User: The target is a GCN5 family acetyltransferase from Micrococcales, possibly one domain of it, and the binder is a nanobody.

Target: MTFAPMPDQLATERFLLTRERATDADWLAELFTTRGTGVVTPAMAQERIAGMHALTRDHGIGAYVLRPRDGGPPAGYAAIVVGRGTVEEPELAYELLPEARGRGYATEAARCVLGAAFATGRERIWATVRTWNTPSLRVLEKLGGFRVDRETTDDDGVVRWHVREERTVSP

Starting nanobody: EVQLVESGGGLVQAGGSLRLFCAASGFSIKYFAMAWLRQAPGKRREWVALIFIRGTAYYADSVKDRFTISRDNAKNTVSLQMNSLKPEDTAIYFCARTFGDEYVLWGQGTQVTVSS

This is the structural model for those sequences.
């Protein structure tokens, strides 16, 4: 592997960004259920946590939980994942619990996570977002530096592929 | 080249069995929940089975107790054992890598035809 690992913990103005823990399964299951595609149980959420832990162990990327510095409940996650990409050119992903939305939390966390992802030595980070997902698209706009590479279509609609490129310093 | 390649489809009499295979290349399946979906003629693609990284599996009601999904992380394959096949199981079967509730990488599919 030619990339440095992302840190196990990051910090923003309002959050400690920590790895997912087994004790996050209940609220993660609740979050995933709010997507409206069916009930997600805590056992299913535990499987996702295990997958993220394996990805972190082997490739130094993965998910961060937004833990408010003021001691409130977790607000959601921000992550560098494979998604539709690769380990070498991974994706930025983020998702908030409904009660945490509309407060700039996703942008704050995603900016921090994205910076840490580029600090690994990666030159391209993707974000693939459904065109109907206006809140996620707005976060990308606020982050800046993403260009639309292409759109793809499947049975569930259109996926817009955004990419942000950061050039390494030449010797 | 990240890809999934399905195989093992064919023509079978009702009540028979088939085993489908999905070979992944360019990535390791061990990090992902993997799924089988199917598309019957004139129908939308529908979920059939899902297997998580530690082997826990879930099935659509229409195939429960007849189909078994399994994974072999060492060989980088997913399989679907299909027993007690019915004509309504006739479809193109697709293997998929998941990302949350999305299916983000697909194979070309393998045709299963169940004659009455």
């Amino acid at each position: 592997m030619t990339f440095a690992p992302m840190p196990d913990q990051l910090a923003t103005e309002r959050f400690l960004l920590t790895r997912e823990r087994a004790t996050d399964a209940d609220w993660l299951a609740e979050l995933f259920t709010t997507r409206g595609t069916g009930v997600v149980t805590p056992a299913m959420a535990q499987e996702r946590i295990a997958g993220m832990h394996a990805l972190t162990r082997d490739h130094g990327i993965g998910a961060y939980v937004l833990r408010p510095r003021d001691g409130g409940p977790p607000a959601g996650y921000a992550a560098i994942v494979v998604g539709r990409g690769t380990v070498e050119e991974p994706e930025l992903a983020y998702e908030l619990l409904p009660e945490a939305r509309g407060r700039g939390y996703a942008t704050e966390a995603a900016r921090c996570v994205l910076g840490a992802a580029f600090a690994t030595g990666r030159e391209r980070i993707w974000a693939t977002v459904r065109t109907w997902n206006t809140p996620s698209l707005r976060v990308l706009e606020k982050l800046g530096g993403f260009r639309v590479d292409r759109e793809t279509t499947d049975d569930d609609g259109v996926v817009r592929w955004h990419v942000r490129e950061e050039r390494t310093v030449s010797p | 080249e990240v890809q999934l390649v399905e195989s093992g489809g064919g023509l079978v009499q009702a009540g028979g069995s088939l085993r489908l295979f999905c070979a992944a290349s360019g990535f390791s399946i061990k990090y992902f929940a993997m799924a089988w979906l199917r598309q019957a003629p004139g129908k939308r693609r529908e979920w059939v089975a899902l297997i998580f990284i530690r082997g826990t599996a879930y099935y659509a009601d229409s195939v429960k107790d007849r189909f078994t999904i399994s994974r072999d992380n060492a060989k980088n394959t997913v399989s679907l054992q299909m027993n007690s096949l019915k004509p309504e199981d006739t479809a193109i079967y697709f293997c998929a890598r998941t990302f949350g509730d999305e299916y983000v990488l697909w194979g070309q599919g393998t045709q299963v035809t169940v004659s009455s």

Where do they meet?

Reply: The site includes a helical stretch of the target from Met44 to His59, the strand and loop from Val81 to Arg84, and nearby Arg35, Thr37 and Arg130. Numbering runs sequentially along each chain, not by an antibody scheme. All structures here are computed, and each change's effect is inferred from how a prediction model rates the interface, not measured. Each design is compared with the template, the best nanobody so far.

User: What does F32S do in the binder's CDR1?

Reply: Predicted affinity decreases sharply. The binder's Phe32 rests against target Val82, and with serine the model finds no reliable pose. A small polar side chain probably cannot replace that hydrophobic contact.

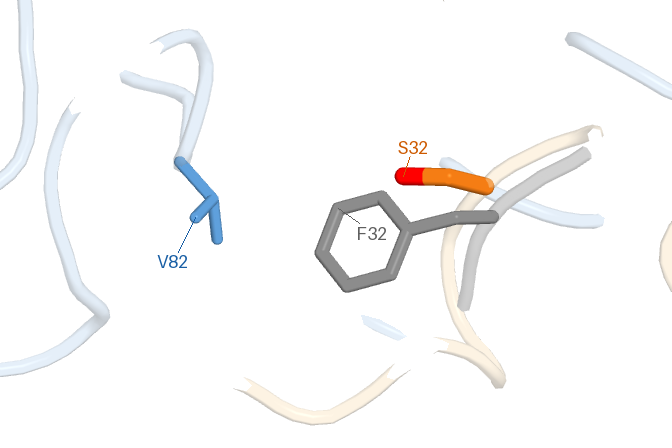
F32S near target Val82, with the old side chain gray, the new one orange and target residues blue. The close-ups each come from a single predicted structure, whose polar contacts are dashed; the description keeps to bonds found in a majority of the models.

User: How about I53L/G100F?

Reply: This design badly underperforms in silico. In the template, CDR2's Ile53 touches target Ala50 and hydrogen-bonds through its backbone to Glu47, while CDR3's Gly100 only grazes target Arg35. The new design has no dependable placement, so either leucine's shape or the added ring could be responsible.

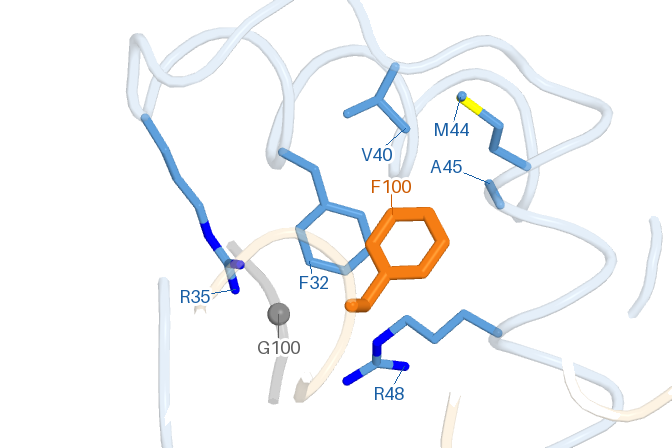
G100F amid target Phe32, Arg35, Met44 and Arg48.

User: And R54M/D101S?

Reply: It is expected to be a weaker binder. In CDR2, Met54 keeps arginine's backbone hydrogen bond to target Glu47 and its packing against Glu47 and Ala50, but loses the salt bridge. In CDR3, Ser101 still bonds to target Thr37 but gives up aspartate's contact with Arg35. The two effects cannot be separated.

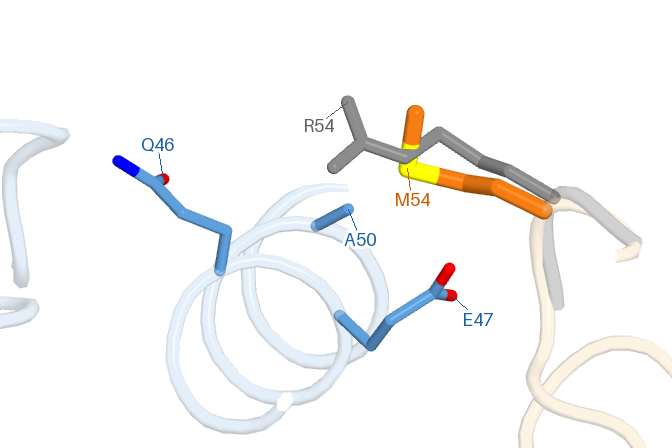
R54M beside target Gln46, Glu47 and Ala50.

User: What happens with F52I/I53L?

Reply: The modelled interface deteriorates severely, leaving no credible pose. The binder's Phe52 normally lies against target Met44 and Glu47, next to Ile53. Both replacements are hydrophobic, so shape may be the problem. I53L has now appeared in two poor designs, but never alone.

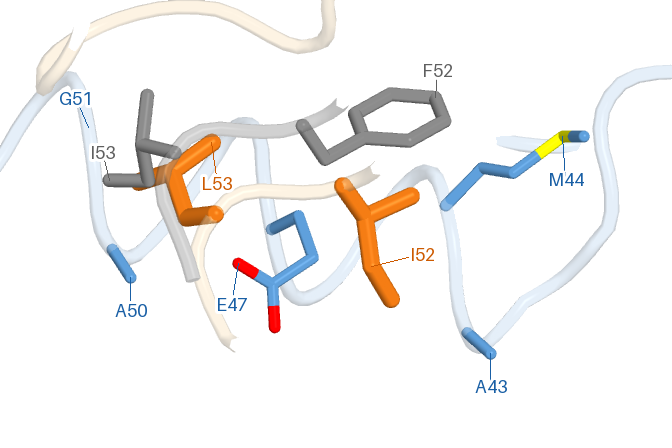
F52I/I53L near target Met44, Glu47, Ala50 and Gly51.

User: What about Y31A/D101G?

Reply: The pair is expected to reduce affinity greatly. CDR1's Tyr31 packs against target Ala54, Leu55, Asp58 and His59, hydrogen-bonding to the last two, while the binder's Asp101 contacts target Arg35 and Thr37. Trimming both side chains plausibly removes support from two regions, and the docking becomes uncertain.

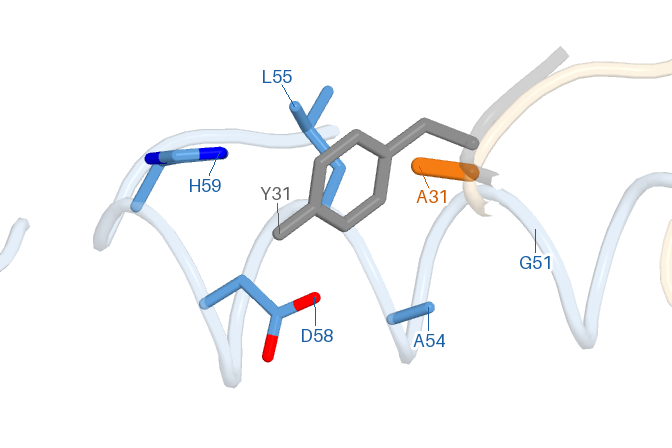
Y31A facing target Ala54, Leu55, Asp58 and His59.

User: How does Y31R/G100I fare?

Reply: It underperforms the template by a wide margin in silico, with no trustworthy pose. Arginine could in principle pair with target Asp58, but it lacks the ring that the binder's Tyr31 lays on that helix. Isoleucine also adds branched bulk near target Arg35, so the cause is unresolved.

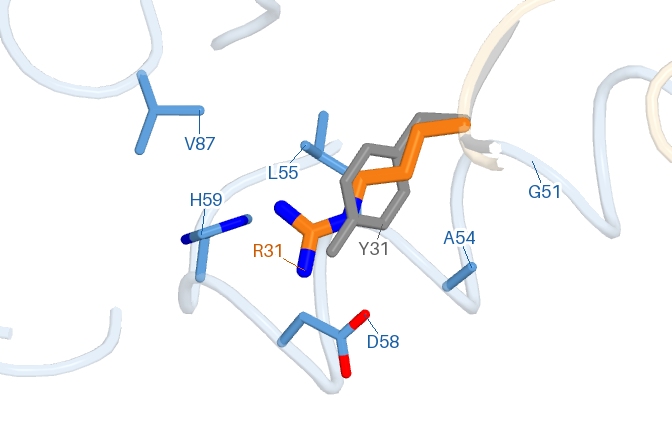
Y31R, laid onto the earlier design's pose, near target Ala54, Leu55, Asp58 and His59.

User: What follows from F52Q/F99H?

Reply: Predicted affinity falls steeply. The binder's Phe52 covers target Met44 and Glu47, and its CDR3 Phe99 covers target Val81 and Gly83. Both replacements are more polar and may pack less well, though the model offers no firm arrangement to check.

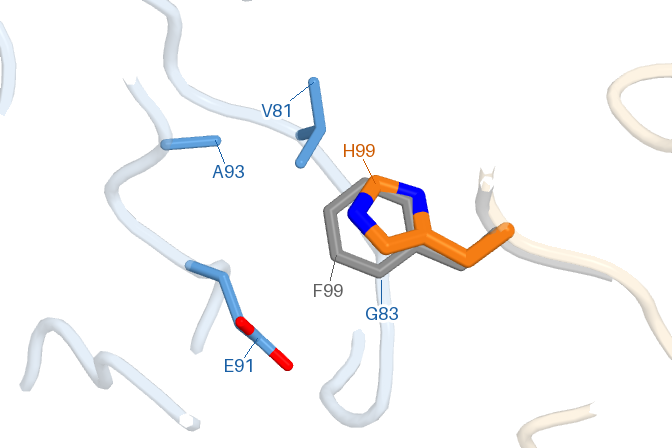
F99H near target Val81, Gly83, Glu91 and Ala93.

User: And Y58K in CDR2?

Reply: The modelled interface deteriorates. Lys58 still touches target Met44, but a flexible charged chain probably suits methionine less than an aromatic ring does. Elsewhere, the binder's Arg97 gains a hydrogen bond to the backbone of target Gly85, and its Ile53 loses contact with target Ala50.

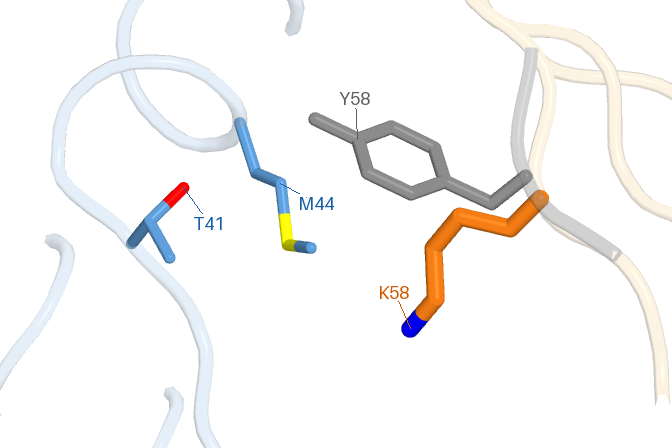
Y58K beside target Thr41 and Met44.

User: What does R54L/F99Y do?

Reply: It outperforms the starting design in silico and becomes the template. The binder's Leu54 keeps the backbone bond to target Glu47 and the packing on Glu47 and Ala50, so arginine's salt bridge appears dispensable. Its Tyr99 retains target Val81 and Gly83 and also reaches Arg84, while its Ile53 slips off target Ala50. Neither change can take the credit alone.

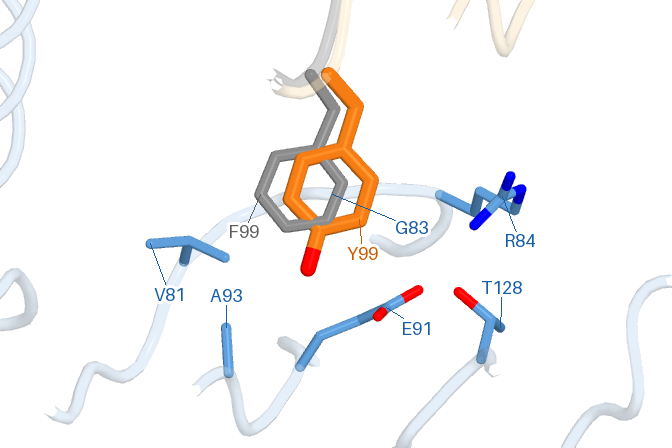
F99Y among target Val81, Gly83, Arg84 and Glu91.

User: How about I53V?

Reply: Predicted affinity increases, and valine is carried forward. The binder's Val53 keeps the backbone hydrogen bond to target Glu47 and adds packing against Gly51. Glycine leaves the helix surface exposed, and the shorter side chain may sit more snugly there.

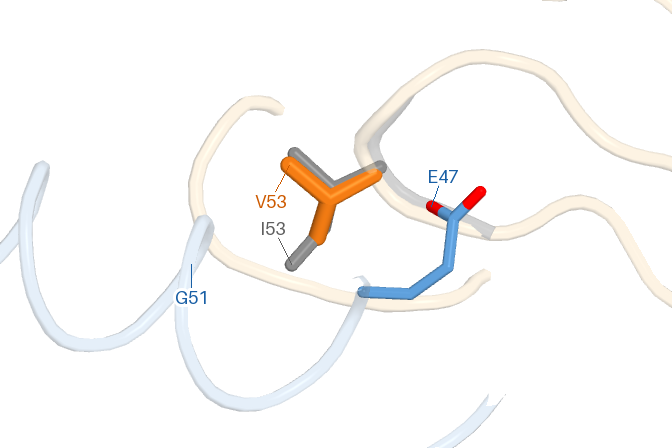
I53V next to target Glu47 and Gly51.

User: And L54S?

Reply: This change is expected to reduce affinity, so leucine stays. Serine adds a side-chain hydrogen bond to target Glu47 but loses leucine's packing on Glu47 and Ala50. The binder's Val53 also loses its backbone bond to that glutamate. The new polar contact apparently does not make up for these losses.

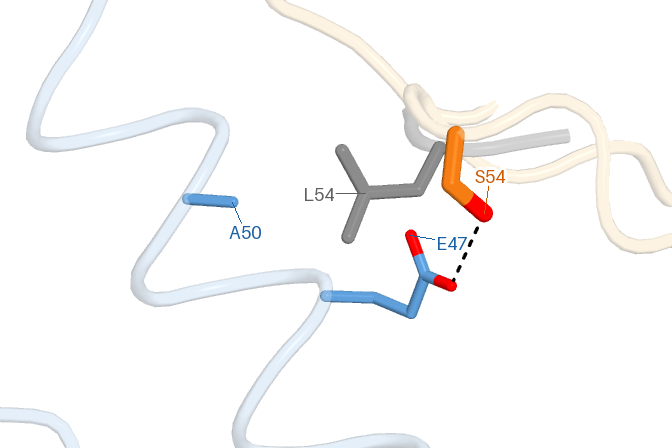
L54S by target Glu47 and Ala50.

User: What happens with Y31D/Y99F?

Reply: The design is expected to be a much weaker binder. Its Asp31 still hydrogen-bonds to target His59, but loses tyrosine's packing and puts negative charge beside target Asp58. Its Phe99 keeps target Val81 and Gly83 and adds Glu91. The binder's Val53 and Leu54 lose their backbone bonds to target Glu47, although its Asp101 gains a salt bridge to target Arg35. Repulsion and lost packing at position 31 are plausible causes, but are not isolated.

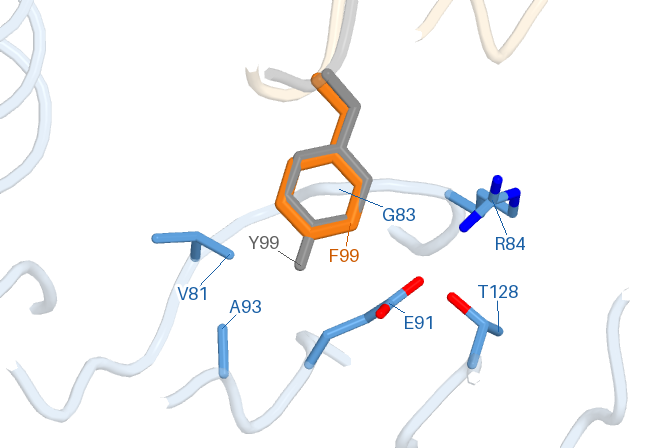
Y99F near target Val81, Gly83, Arg84 and Glu91.

User: What about F32V/Y99F?

Reply: The modelled interface deteriorates markedly. The binder's Val32 makes no stable contact where phenylalanine reached target Val82, while its Phe99 again touches target Val81, Gly83 and Glu91. Together with F32S, this suggests position 32 needs a large side chain, though Y99F may contribute.

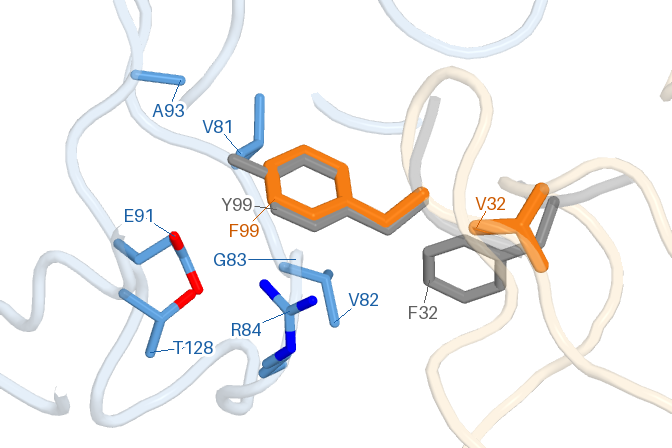
F32V/Y99F around target Val81, Val82, Gly83 and Glu91.

User: How does I29L fare?

Reply: Predicted affinity is essentially unchanged, and the template keeps isoleucine. Neither side chain at this CDR1 position touches the target consistently, which probably explains why the swap is tolerated.

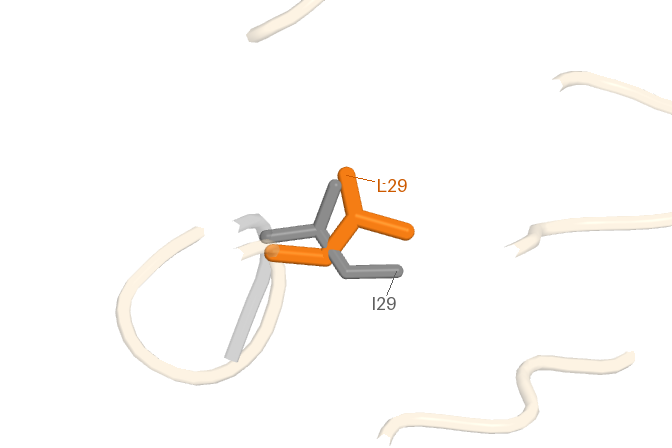
I29L, with no target residue close enough to be drawn.

User: And F52L/G100K?

Reply: The pair is expected to enhance affinity, and both changes enter the template. The binder's Leu52 keeps the packing on target Met44 and Glu47, so a ring is not required. Its Lys100 packs against target Arg35, which glycine hardly touched, and its Asp101 gains a salt bridge to that arginine. Lysine's long, flexible chain may allow contact despite the like charges, but either change could drive the gain.

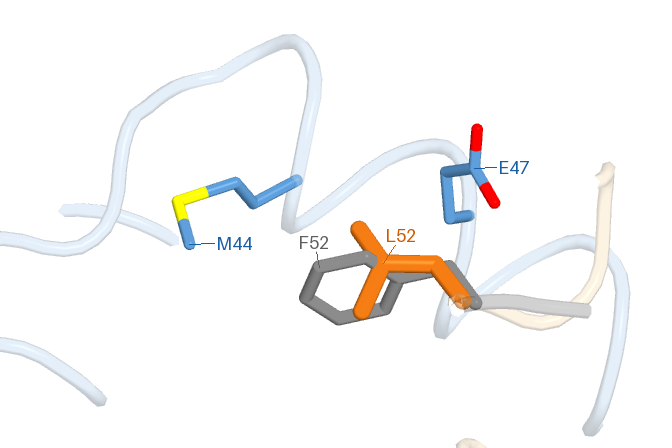
F52L against target Met44 and Glu47.

User: What does V53I do in this template?

Reply: It underperforms in silico. The binder's Val53 now touches both Ala50 and Gly51 of the target. Isoleucine keeps Gly51 and the backbone bond to Glu47 but loses Ala50. Valine is thus favored in two backgrounds, suggesting a tight size limit.

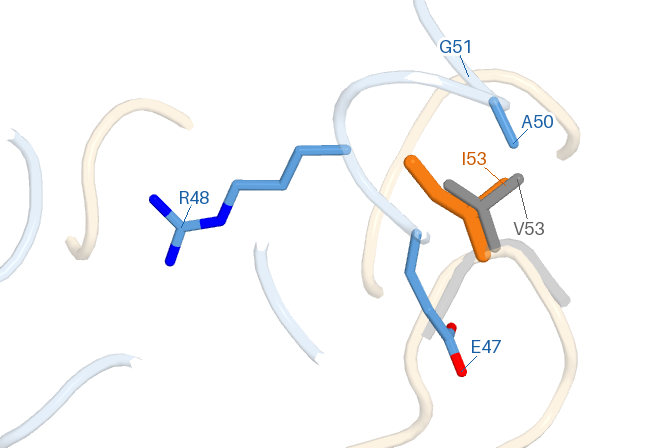
V53I near target Glu47, Ala50 and Gly51.

User: How about R97N in CDR3?

Reply: A large decrease in affinity is predicted. The binder's Arg97 hydrogen-bonds to the backbone of target Gly83, whereas asparagine, probably too short, makes no lasting contact. The binder's Tyr99 picks up packing on target Arg84 and Glu91, which does not compensate.

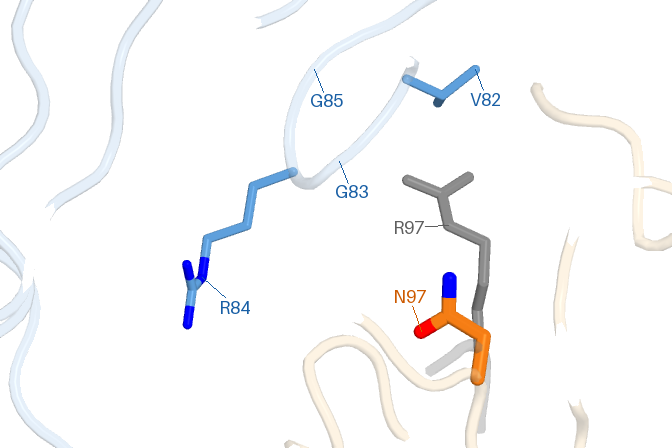
R97N beside the target loop from Val82 to Gly85.

User: And L52W?

Reply: Tryptophan is expected to make a weaker binder, so leucine remains. Both pack against target Met44 and Glu47, so the contacts do not explain the difference. The larger ring may simply fit less well.

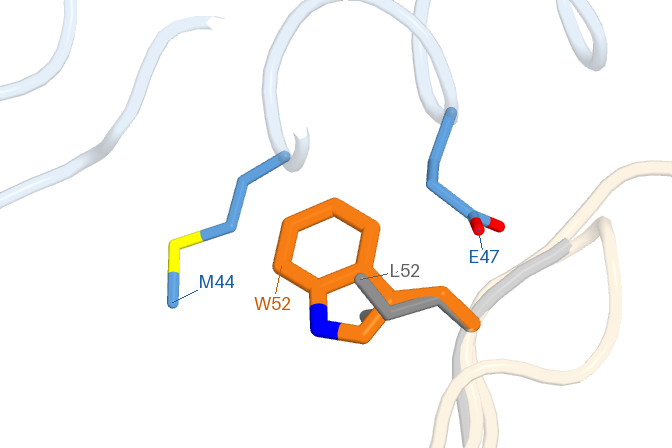
L52W over target Met44 and Glu47.

User: Which design comes out best overall?

Reply: The one carrying F52L/I53V/R54L/F99Y/G100K. It far outperforms the starting nanobody in silico, and its interface is modelled with confidence.

Its sequence: EVQLVESGGGLVQAGGSLRLFCAASGFSIKYFAMAWLRQAPGKRREWVALILVLGTAYYADSVKDRFTISRDNAKNTVSLQMNSLKPEDTAIYFCARTYKDEYVLWGQGTQVTVSS

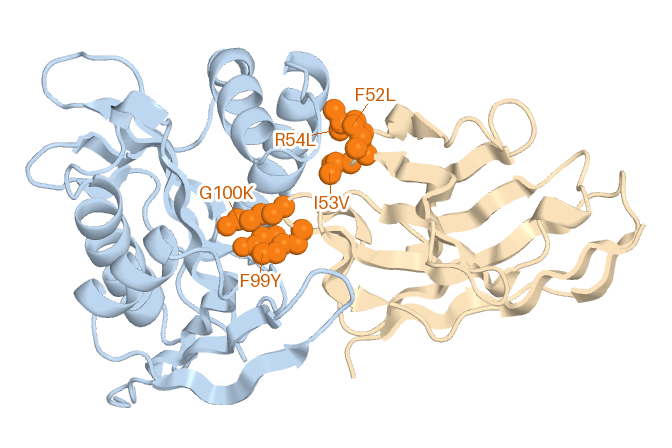
The whole final complex, with the target pale blue, the binder pale orange and side chains that differ from the start as orange spheres.

User: So what does this target want from a binder?

Reply: Along the target's helix, the predictions favor compact hydrophobic side chains in CDR2. The binder's Leu52, Val53 and Leu54 cover target Met44, Glu47, Ala50 and Gly51, with backbone hydrogen bonds to Glu47, and its Tyr58 adds a ring against Met44.

In CDR1 they favor aromatics: Tyr31 for packing and hydrogen bonding around target Asp58 and His59, and Phe32 against target Val82. The binder's Lys30 pairs with target Asp58, but is never varied.

In CDR3 they favor the long Arg97 reaching the backbone of target Gly83, and Tyr99 over target Val81 and Gly83. The binder's Lys100 lies along target Arg35, its Asp101 pairs with target Arg35 and Arg48, and its unvaried Glu102 with target Arg84 and Arg130. Support for Leu52, Tyr99, Lys100, Asp101 and Tyr31 is partly or wholly from paired changes.

The predictions disfavor shrinking binder positions 32 or 97, enlarging Leu52 or Val53, serine at 54 and lysine at 58. With less certainty, they also argue against replacing Tyr31, especially with an acid, and against bulky hydrophobic side chains at 100.